# A nanobody against a bacterial DUF6429 protein

The target was a bacterial DUF6429 domain-containing protein. The site comprised glutamate-rich helices, short strands and a long loop.

Target sequence: MEINTQRIDEAVLALLYLGLHERNRAWKGFDWDAMGRLHEKGFITDPVGKAKSVAFTEEGLQEARRVFELLFSR

Starting nanobody (VHH): QVQLQESGGGLVQAGESLRLSCAASGGTSSIGRMGWFRQAPGKEREFVASITVSSGNTYAMDFVKGRFTISRDNSKNTLYLQMNSLKPEDTAVYYCAARDKEDDDGEYPLPYYWGQGTQVTVSS

A model of the two together, with the target as the first chain:
């Protein structure tokens, strides 16, 4: 079975957006490889560390909203 | 502090190419990520592409994927954006941006340093 990691990353980013709090933060709770890829793309702060949450970057929040609407809007 | 200067913008016809350059100076050893954003009149500034300095890994948004290529010359501290197959909807002011390496905490995104922007106009 071939896995589309780009679609995984979009889904994780959208679910981080669903859990948005304090303007630009979301709790860590998703696959570490996907979270790492989102960080490497520049969309969230480093998920490796002692904080329980990550923050969206400006581009990360913009993309998160886009994929959230793409996946879940009518 | 870090200073960014873009060049290479201009007026071109649809289908043509341009190469944008961004020269970085100042305390450039602290830069962890560089990228390009663009802003068309009356629209929000939007992310285009970025490069991670340490790895050289790049990411480009789907609306430019396959047409734009971001690259960096470490020896010259210069960021490039090769823009091929330009379309009128690519018309915007293009901004070079840089961000320092993150601390290990991951608490807050670091602010970007911004260039002044260079105009790209694509006529049909």
């Amino acid at each position: 079975m071939e896995i589309n990691t780009q679609r995984i990353d979009e889904a994780v980013l959208a679910l981080l957006y669903l859990g948005l709090h304090e303007r630009n933060r979301a709790w860590k709770g998703f696959d570490w490889d996907a979270m790492g890829r989102l960080h490497e793309k520049g969309f969230i702060t480093d998920p490796v560390g002692k904080a329980k949450s990550v923050a969206f970057t400006e581009e990360g929040l913009q993309e998160a909203r886009r994929v959230f609407e793409l996946l879940f809007s009518r | 502090q870090v200073q960014l200067q873009e060049s290479g913008g201009g007026l071109v016809q649809a289908g043509e190419s341009l190469r944008l350059s961004c020269a970085a100076s100042g305390g450039t050893s602290s830069i962890g990520r560089m990228g390009w954003f663009r802003q068309a009149p009356g629209k929000e500034r939007e992310f285009v592409a970025s490069i991670t300095v340490s790895s050289g890994n790049t990411y480009a948004m789907d609306f430019v994927k396959g047409r734009f290529t971001i690259s960096r010359d470490n020896s010259k501290n210069t960021l490039y954006l090769q823009m091929n197959s330009l379309k009128p909807e690519d018309t915007a002011v293009y901004y070079c941006a840089a961000r320092d390496k993150e601390d290990d905490d991951g608490e807050y995104p670091l602010p970007y340093y911004w260039g002044q922007g260079t105009q790209v106009t694509v006529s049909s």

All structures were computed, and every effect on binding is a prediction drawn from them rather than a measurement. Numbering is sequential along each chain, not by an antibody scheme. Substitutions were always in the binder, and each round was compared with the best so far, called the working design.

## CDR3 and its neighbours

Round 1 made p.Tyr112Asn in CDR3, where the tyrosine hydrogen-bonded to and lay against target Glu59. Predicted binding was on par with the working design. Asparagine bonded to target Glu58 instead, perhaps offsetting the loss.

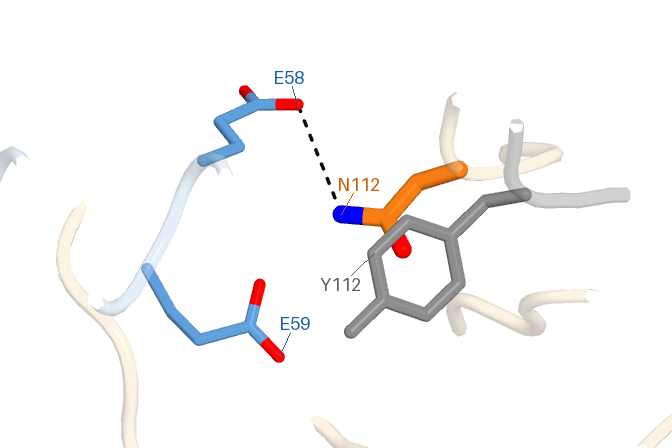
Binder p.Tyr112Asn beside target Glu58 and Glu59, with the old side chain gray, the new one orange and target residues blue. Throughout, dashed lines are the polar contacts of just the one model drawn; the text goes by what most predictions agree on, which may be fewer bonds.

Round 2 made p.Tyr108Glu at a CDR3 residue that grazed target Arg25 and Thr45. This tended to leave modelled binding alone. Glutamate gained a hydrogen bond to target Asn24 and a salt bridge to Arg25, which may only have repaid the cost of shedding water.

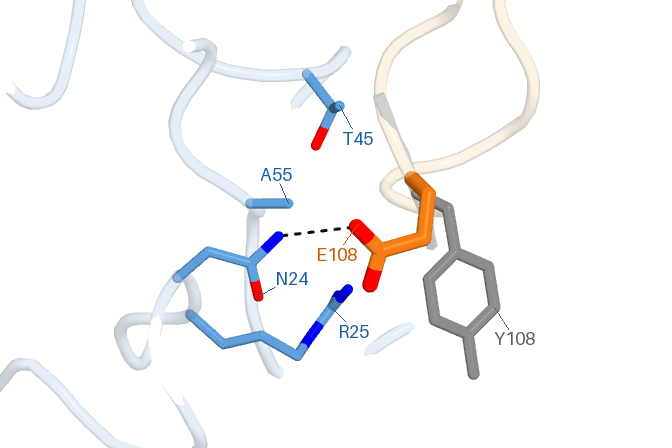
Binder p.Tyr108Glu with target Asn24, Arg25 and Thr45.

Round 3 combined p.Asn57Ser + p.Arg99Lys + p.Tyr112Leu. Asn57 in CDR2 had hydrogen-bonded to target Glu40, while Arg99 in CDR3 salt-bridged target Glu59, also the partner of Tyr112. The prediction was that binding weakened greatly. No reliable pose emerged, and no single substitution could be blamed.

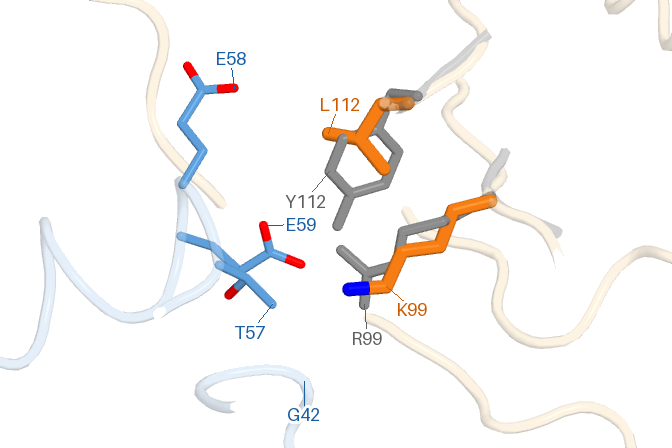
Binder p.Arg99Lys + p.Tyr112Leu with target Gly42, Thr57, Glu58 and Glu59.

## CDR1 and CDR2 around target Glu40

Round 4 made p.Thr52Ile in CDR2, where threonine touched and hydrogen-bonded to target Glu40. The binder was predicted to be about as tight as before. Isoleucine kept the packing without a hydroxyl, suggesting that the hydrogen bond added little.

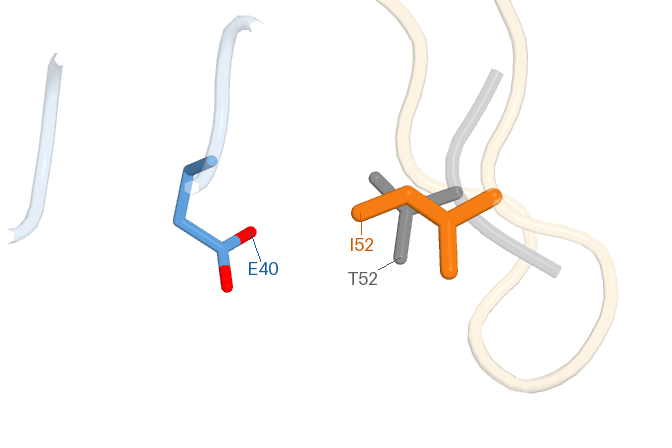
Binder p.Thr52Ile beside target Glu40.

Round 5 made p.Arg33Gln in CDR1, where arginine bonded to the backbone of target His39 and Glu40 and rested on Gly42. Computed binding hardly moved. Glutamine bonded to the backbone of target Lys41, and new contacts from binder Tyr59 and Met61 may have balanced hydrogen bonds lost elsewhere.

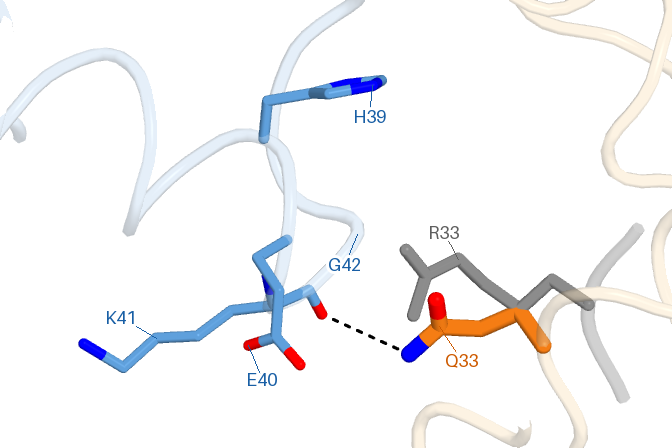
Binder p.Arg33Gln with target His39, Glu40, Lys41 and Gly42.

## The middle of CDR3

Round 6 made p.Asp105Asn, where aspartate only brushed target Ala51. The expectation was unchanged binding. Asparagine found no lasting partner, so removing the charge seemed insufficient by itself.

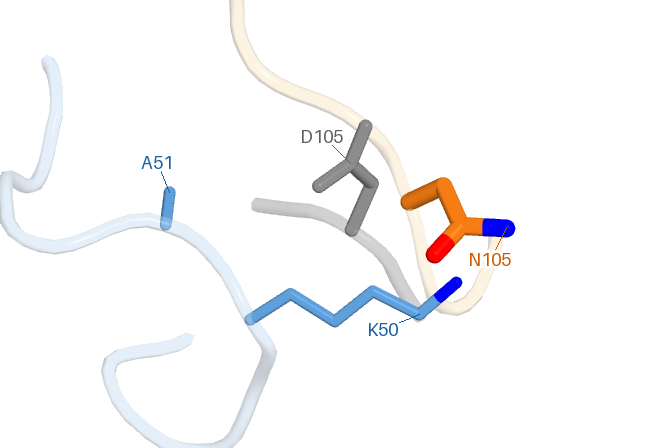
Binder p.Asp105Asn near target Lys50 and Ala51.

Round 7 made p.Asp105Ser at the same lightly engaged aspartate. The binder was predicted to be tighter and became the working design. Serine had no stable contact in this model. Elsewhere, binder Glu44 gained a salt bridge to target Arg65 and binder Tyr112 a bond to the backbone of target Glu58, while other CDR3 contacts came and went. The loop may have resettled, but local contacts did not explain the gain.

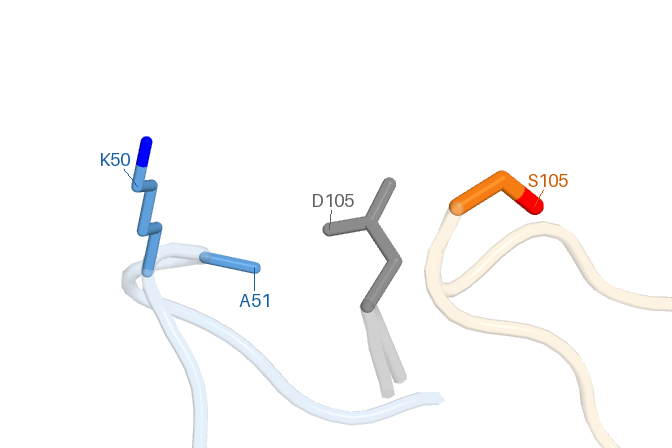
Binder p.Asp105Ser near target Lys50 and Ala51.

## The CDRs along the target's helix and loop

Round 8 made p.Asn57Thr, replacing the amide bonded to target Glu40. This tended to worsen modelled binding. Threonine scarcely reached Glu40, and binder Tyr112 lost its bond to the target backbone. The shorter, branched side chain probably placed its polar group less well.

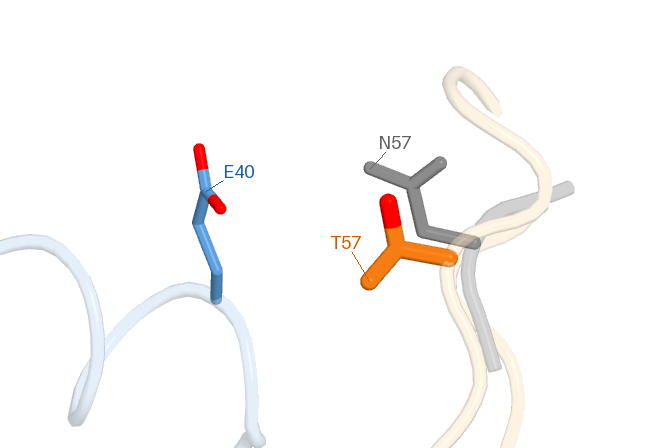
Binder p.Asn57Thr beside target Glu40.

Round 9 combined p.Thr52Arg + p.Glu102Asp + p.Pro111Ile. Thr52 by then only skimmed target Glu40. In CDR3, Glu102 bonded to target His39 and the Asp46 backbone and lay on Thr45, while Pro111 had no regular partner. The prediction was stronger binding, and all three were carried forward.

Arg52 salt-bridged target Glu40 and bonded to His39, Asp102 packed against target His39 and Thr45, and Ile111 made no lasting contact. A positive charge beside Glu40 plausibly helped, although this round did not isolate it.

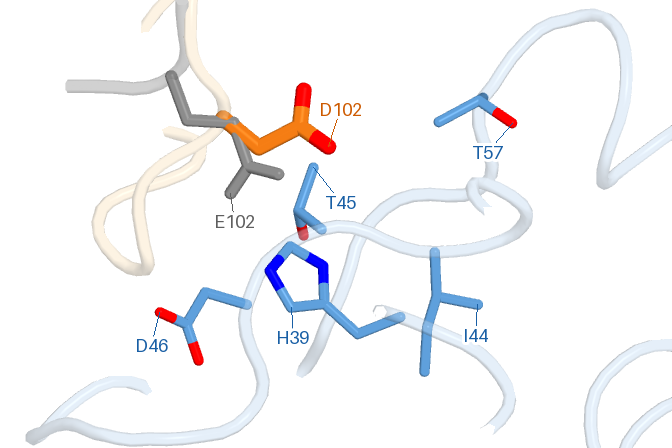
Binder p.Glu102Asp with target His39, Thr45 and Asp46.

Round 10 combined p.Arg33Lys + p.Asn57Arg + p.Tyr112Phe. Arg33 and Asn57 had both hydrogen-bonded to target Glu40, and Tyr112 to target Glu58 and Glu59. The binder was predicted to be far looser than the working design and could not be placed with confidence. Crowding of long, positive side chains near binder Arg52 was one possible cause.

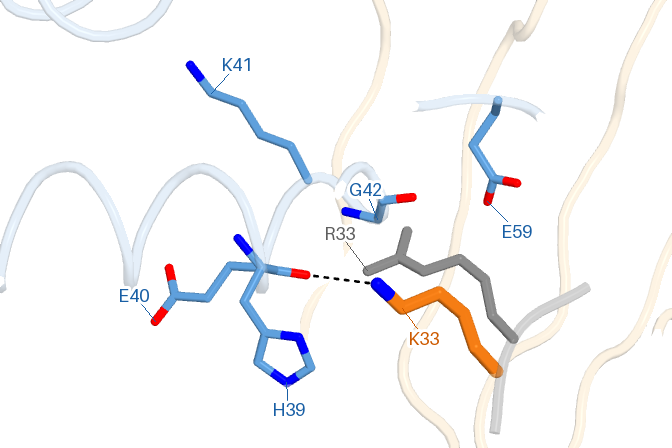
Binder p.Arg33Lys with target His39, Glu40, Lys41 and Gly42.

Round 11 made p.Asp100Asn at a CDR3 position with no persistent target contact. It improved computed binding and joined the working design. Asparagine also lacked a partner, but binder Asp102 gained bonds to target His39 and the Asp46 backbone, while binder Arg52 released His39. Removing a charge from this acidic loop may have eased repulsion, either internally or with the target.

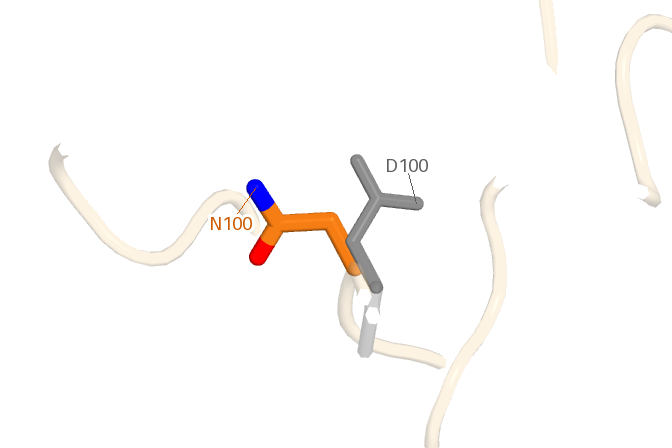
Binder p.Asp100Asn, with no target residue near enough to draw.

Round 12 combined p.Ser50Leu + p.Arg52Tyr + p.Ser105Tyr. Ser50 in CDR2 had grazed target Lys41, and Arg52 had paired with target Glu40. Ser105 by then bonded to target Arg25, Lys28, Thr45 and Asp46. Binding was expected to weaken sharply.

Leu50 met target Gly42, Tyr52 met target His39 and Glu40, and Tyr105 met target Lys50. This packing apparently could not replace the salt bridge and lost hydrogen bonds, including those from binder Arg33 and Asn57.

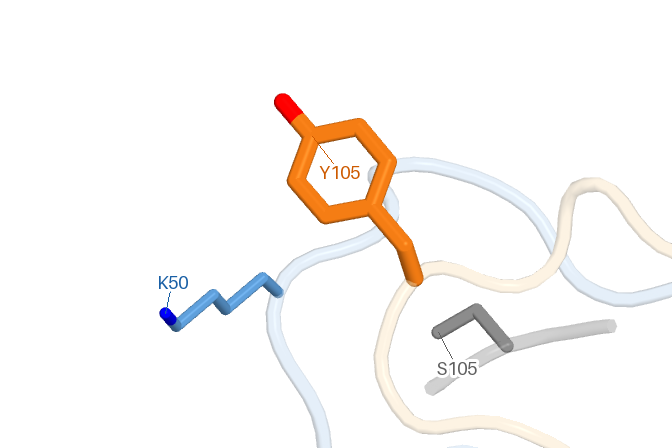
Binder p.Ser105Tyr beside target Lys50, with the old binder laid onto the new pose.

## CDR3 from middle to base

Round 13 combined p.Asp103Tyr + p.Leu110Lys + p.Tyr112Ala. Asp103 had brushed target Asp46, Leu110 had lain on target Thr45 and Thr57, and Tyr112 had held target Glu58 and Glu59. The predicted outcome was a far looser binder. The pose shifted and none of the new residues kept a contact, suggesting that the lost packing had helped seat CDR3.

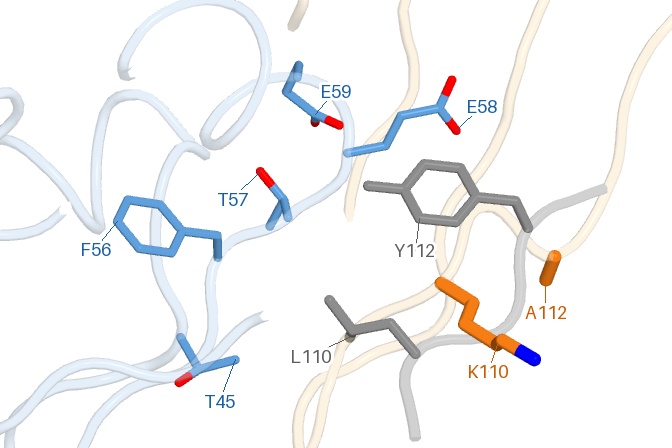
Binder p.Leu110Lys + p.Tyr112Ala with target Thr45, Thr57, Glu58 and Glu59.

Round 14 made p.Ser105Ala. Serine bonded to target Arg25 and Thr45 through its backbone, and to Lys28 and Asp46 through its hydroxyl. The substitution tended to leave modelled binding alone. Only the Arg25 bond survived, so the hydroxyl appeared dispensable.

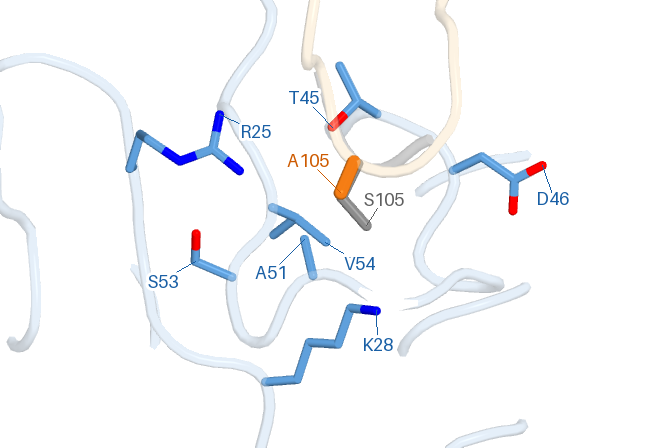
Binder p.Ser105Ala with target Arg25, Lys28, Thr45 and Asp46.

Round 15 made p.Ser105Ile at the same hydrogen-bonded serine. The prediction was again little change, and serine stayed. Isoleucine held no stable contact, further suggesting that serine's bonds did not explain its advantage over aspartate.

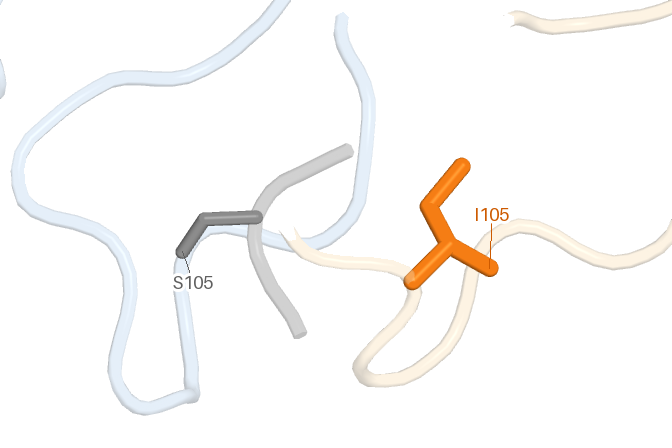
Binder p.Ser105Ile, with the old binder laid onto the new pose and no target residue near enough to draw.

Round 16 combined p.Asp103Asn + p.Asp104Trp + p.Leu110Tyr. Asp103 had skimmed target Asp46, Asp104 had touched target Gly49 and bonded to the Lys50 backbone, and Leu110 had covered target Thr45 and Thr57. The binder was predicted to be looser. Tyr110 kept that packing, but Asn103 and Trp104 had no steady partners, and binder Asp102 lost target Thr45 and Asp46. Reduced contact with the target's loop was a plausible cause.

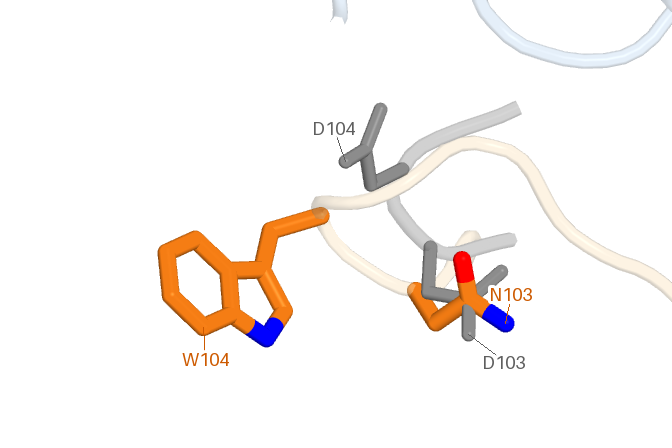
Binder p.Asp103Asn + p.Asp104Trp, with the old binder laid onto the new pose and no target residue near enough to draw.

## The CDR2 face

Round 17 made p.Tyr59Asp, where the ring lay against target Lys41 and Phe43. This greatly worsened computed binding and left no dependable pose. A short, charged side chain probably could not cover the phenyl ring and the lysine's hydrocarbon stem.

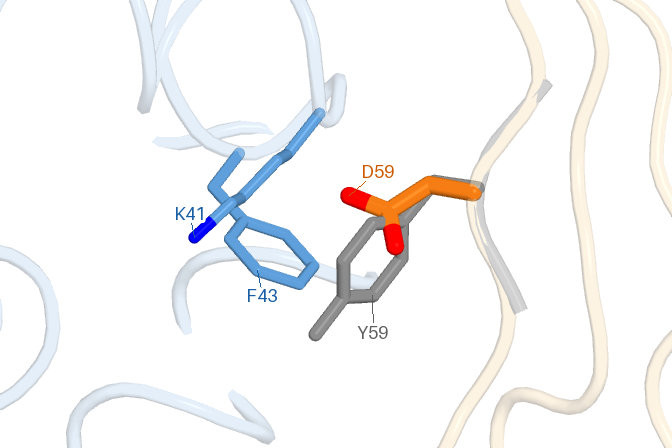
Binder p.Tyr59Asp with target Lys41 and Phe43, the variant laid onto the earlier design's pose.

Round 18 made p.Arg52Leu, replacing the salt-bridge partner of target Glu40. The expectation was weaker binding. Leucine hardly reached Glu40. Since threonine and isoleucine had been interchangeable earlier, arginine's charge and reach seemed to be what mattered.

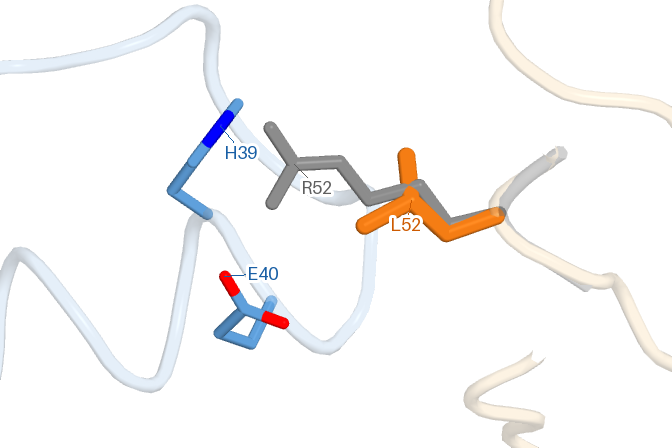
Binder p.Arg52Leu with target His39 and Glu40.

## The whole interface

The best design carried p.Thr52Arg + p.Asp100Asn + p.Glu102Asp + p.Asp105Ser + p.Pro111Ile. It was predicted to bind far better than the starting nanobody, with a confidently modelled interface.

Final sequence: QVQLQESGGGLVQAGESLRLSCAASGGTSSIGRMGWFRQAPGKEREFVASIRVSSGNTYAMDFVKGRFTISRDNSKNTLYLQMNSLKPEDTAVYYCAARNKDDDSGEYPLIYYWGQGTQVTVSS

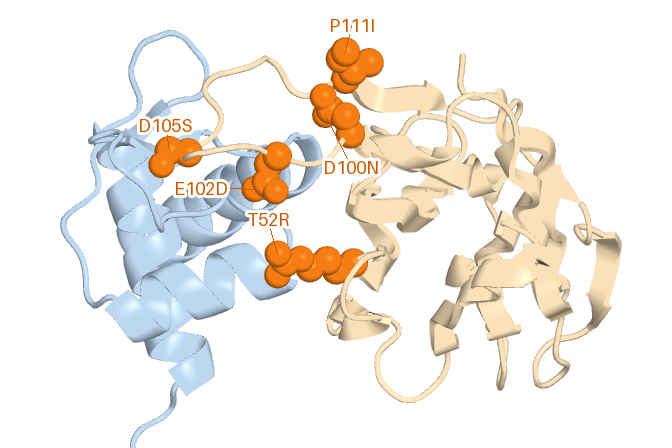
The final complex, with the target pale blue, the binder pale orange and side chains that differ from the start as orange spheres.

The predictions favored binder Arg52 and Asn57 as charged and polar partners for target Glu40, and the aromatic Tyr59 over target Lys41 and Phe43. Binder Arg99 and Tyr112 faced target Glu59, while binder Asp102, Asp104 and Leu110 lined the target's loops. Evidence for these CDR3 residues came from combined substitutions, except that position 112 tolerated asparagine alone. Framework Phe37, Arg45 and Phe47 also met the target's acidic helix but were never varied.

Within CDR3, the models preferred neutral asparagine to aspartate at 100, and serine, alanine or isoleucine at 105. They argued against aspartate at binder position 59, threonine at 57 and leucine in place of Arg52, and generally against replacing several contacting side chains at once.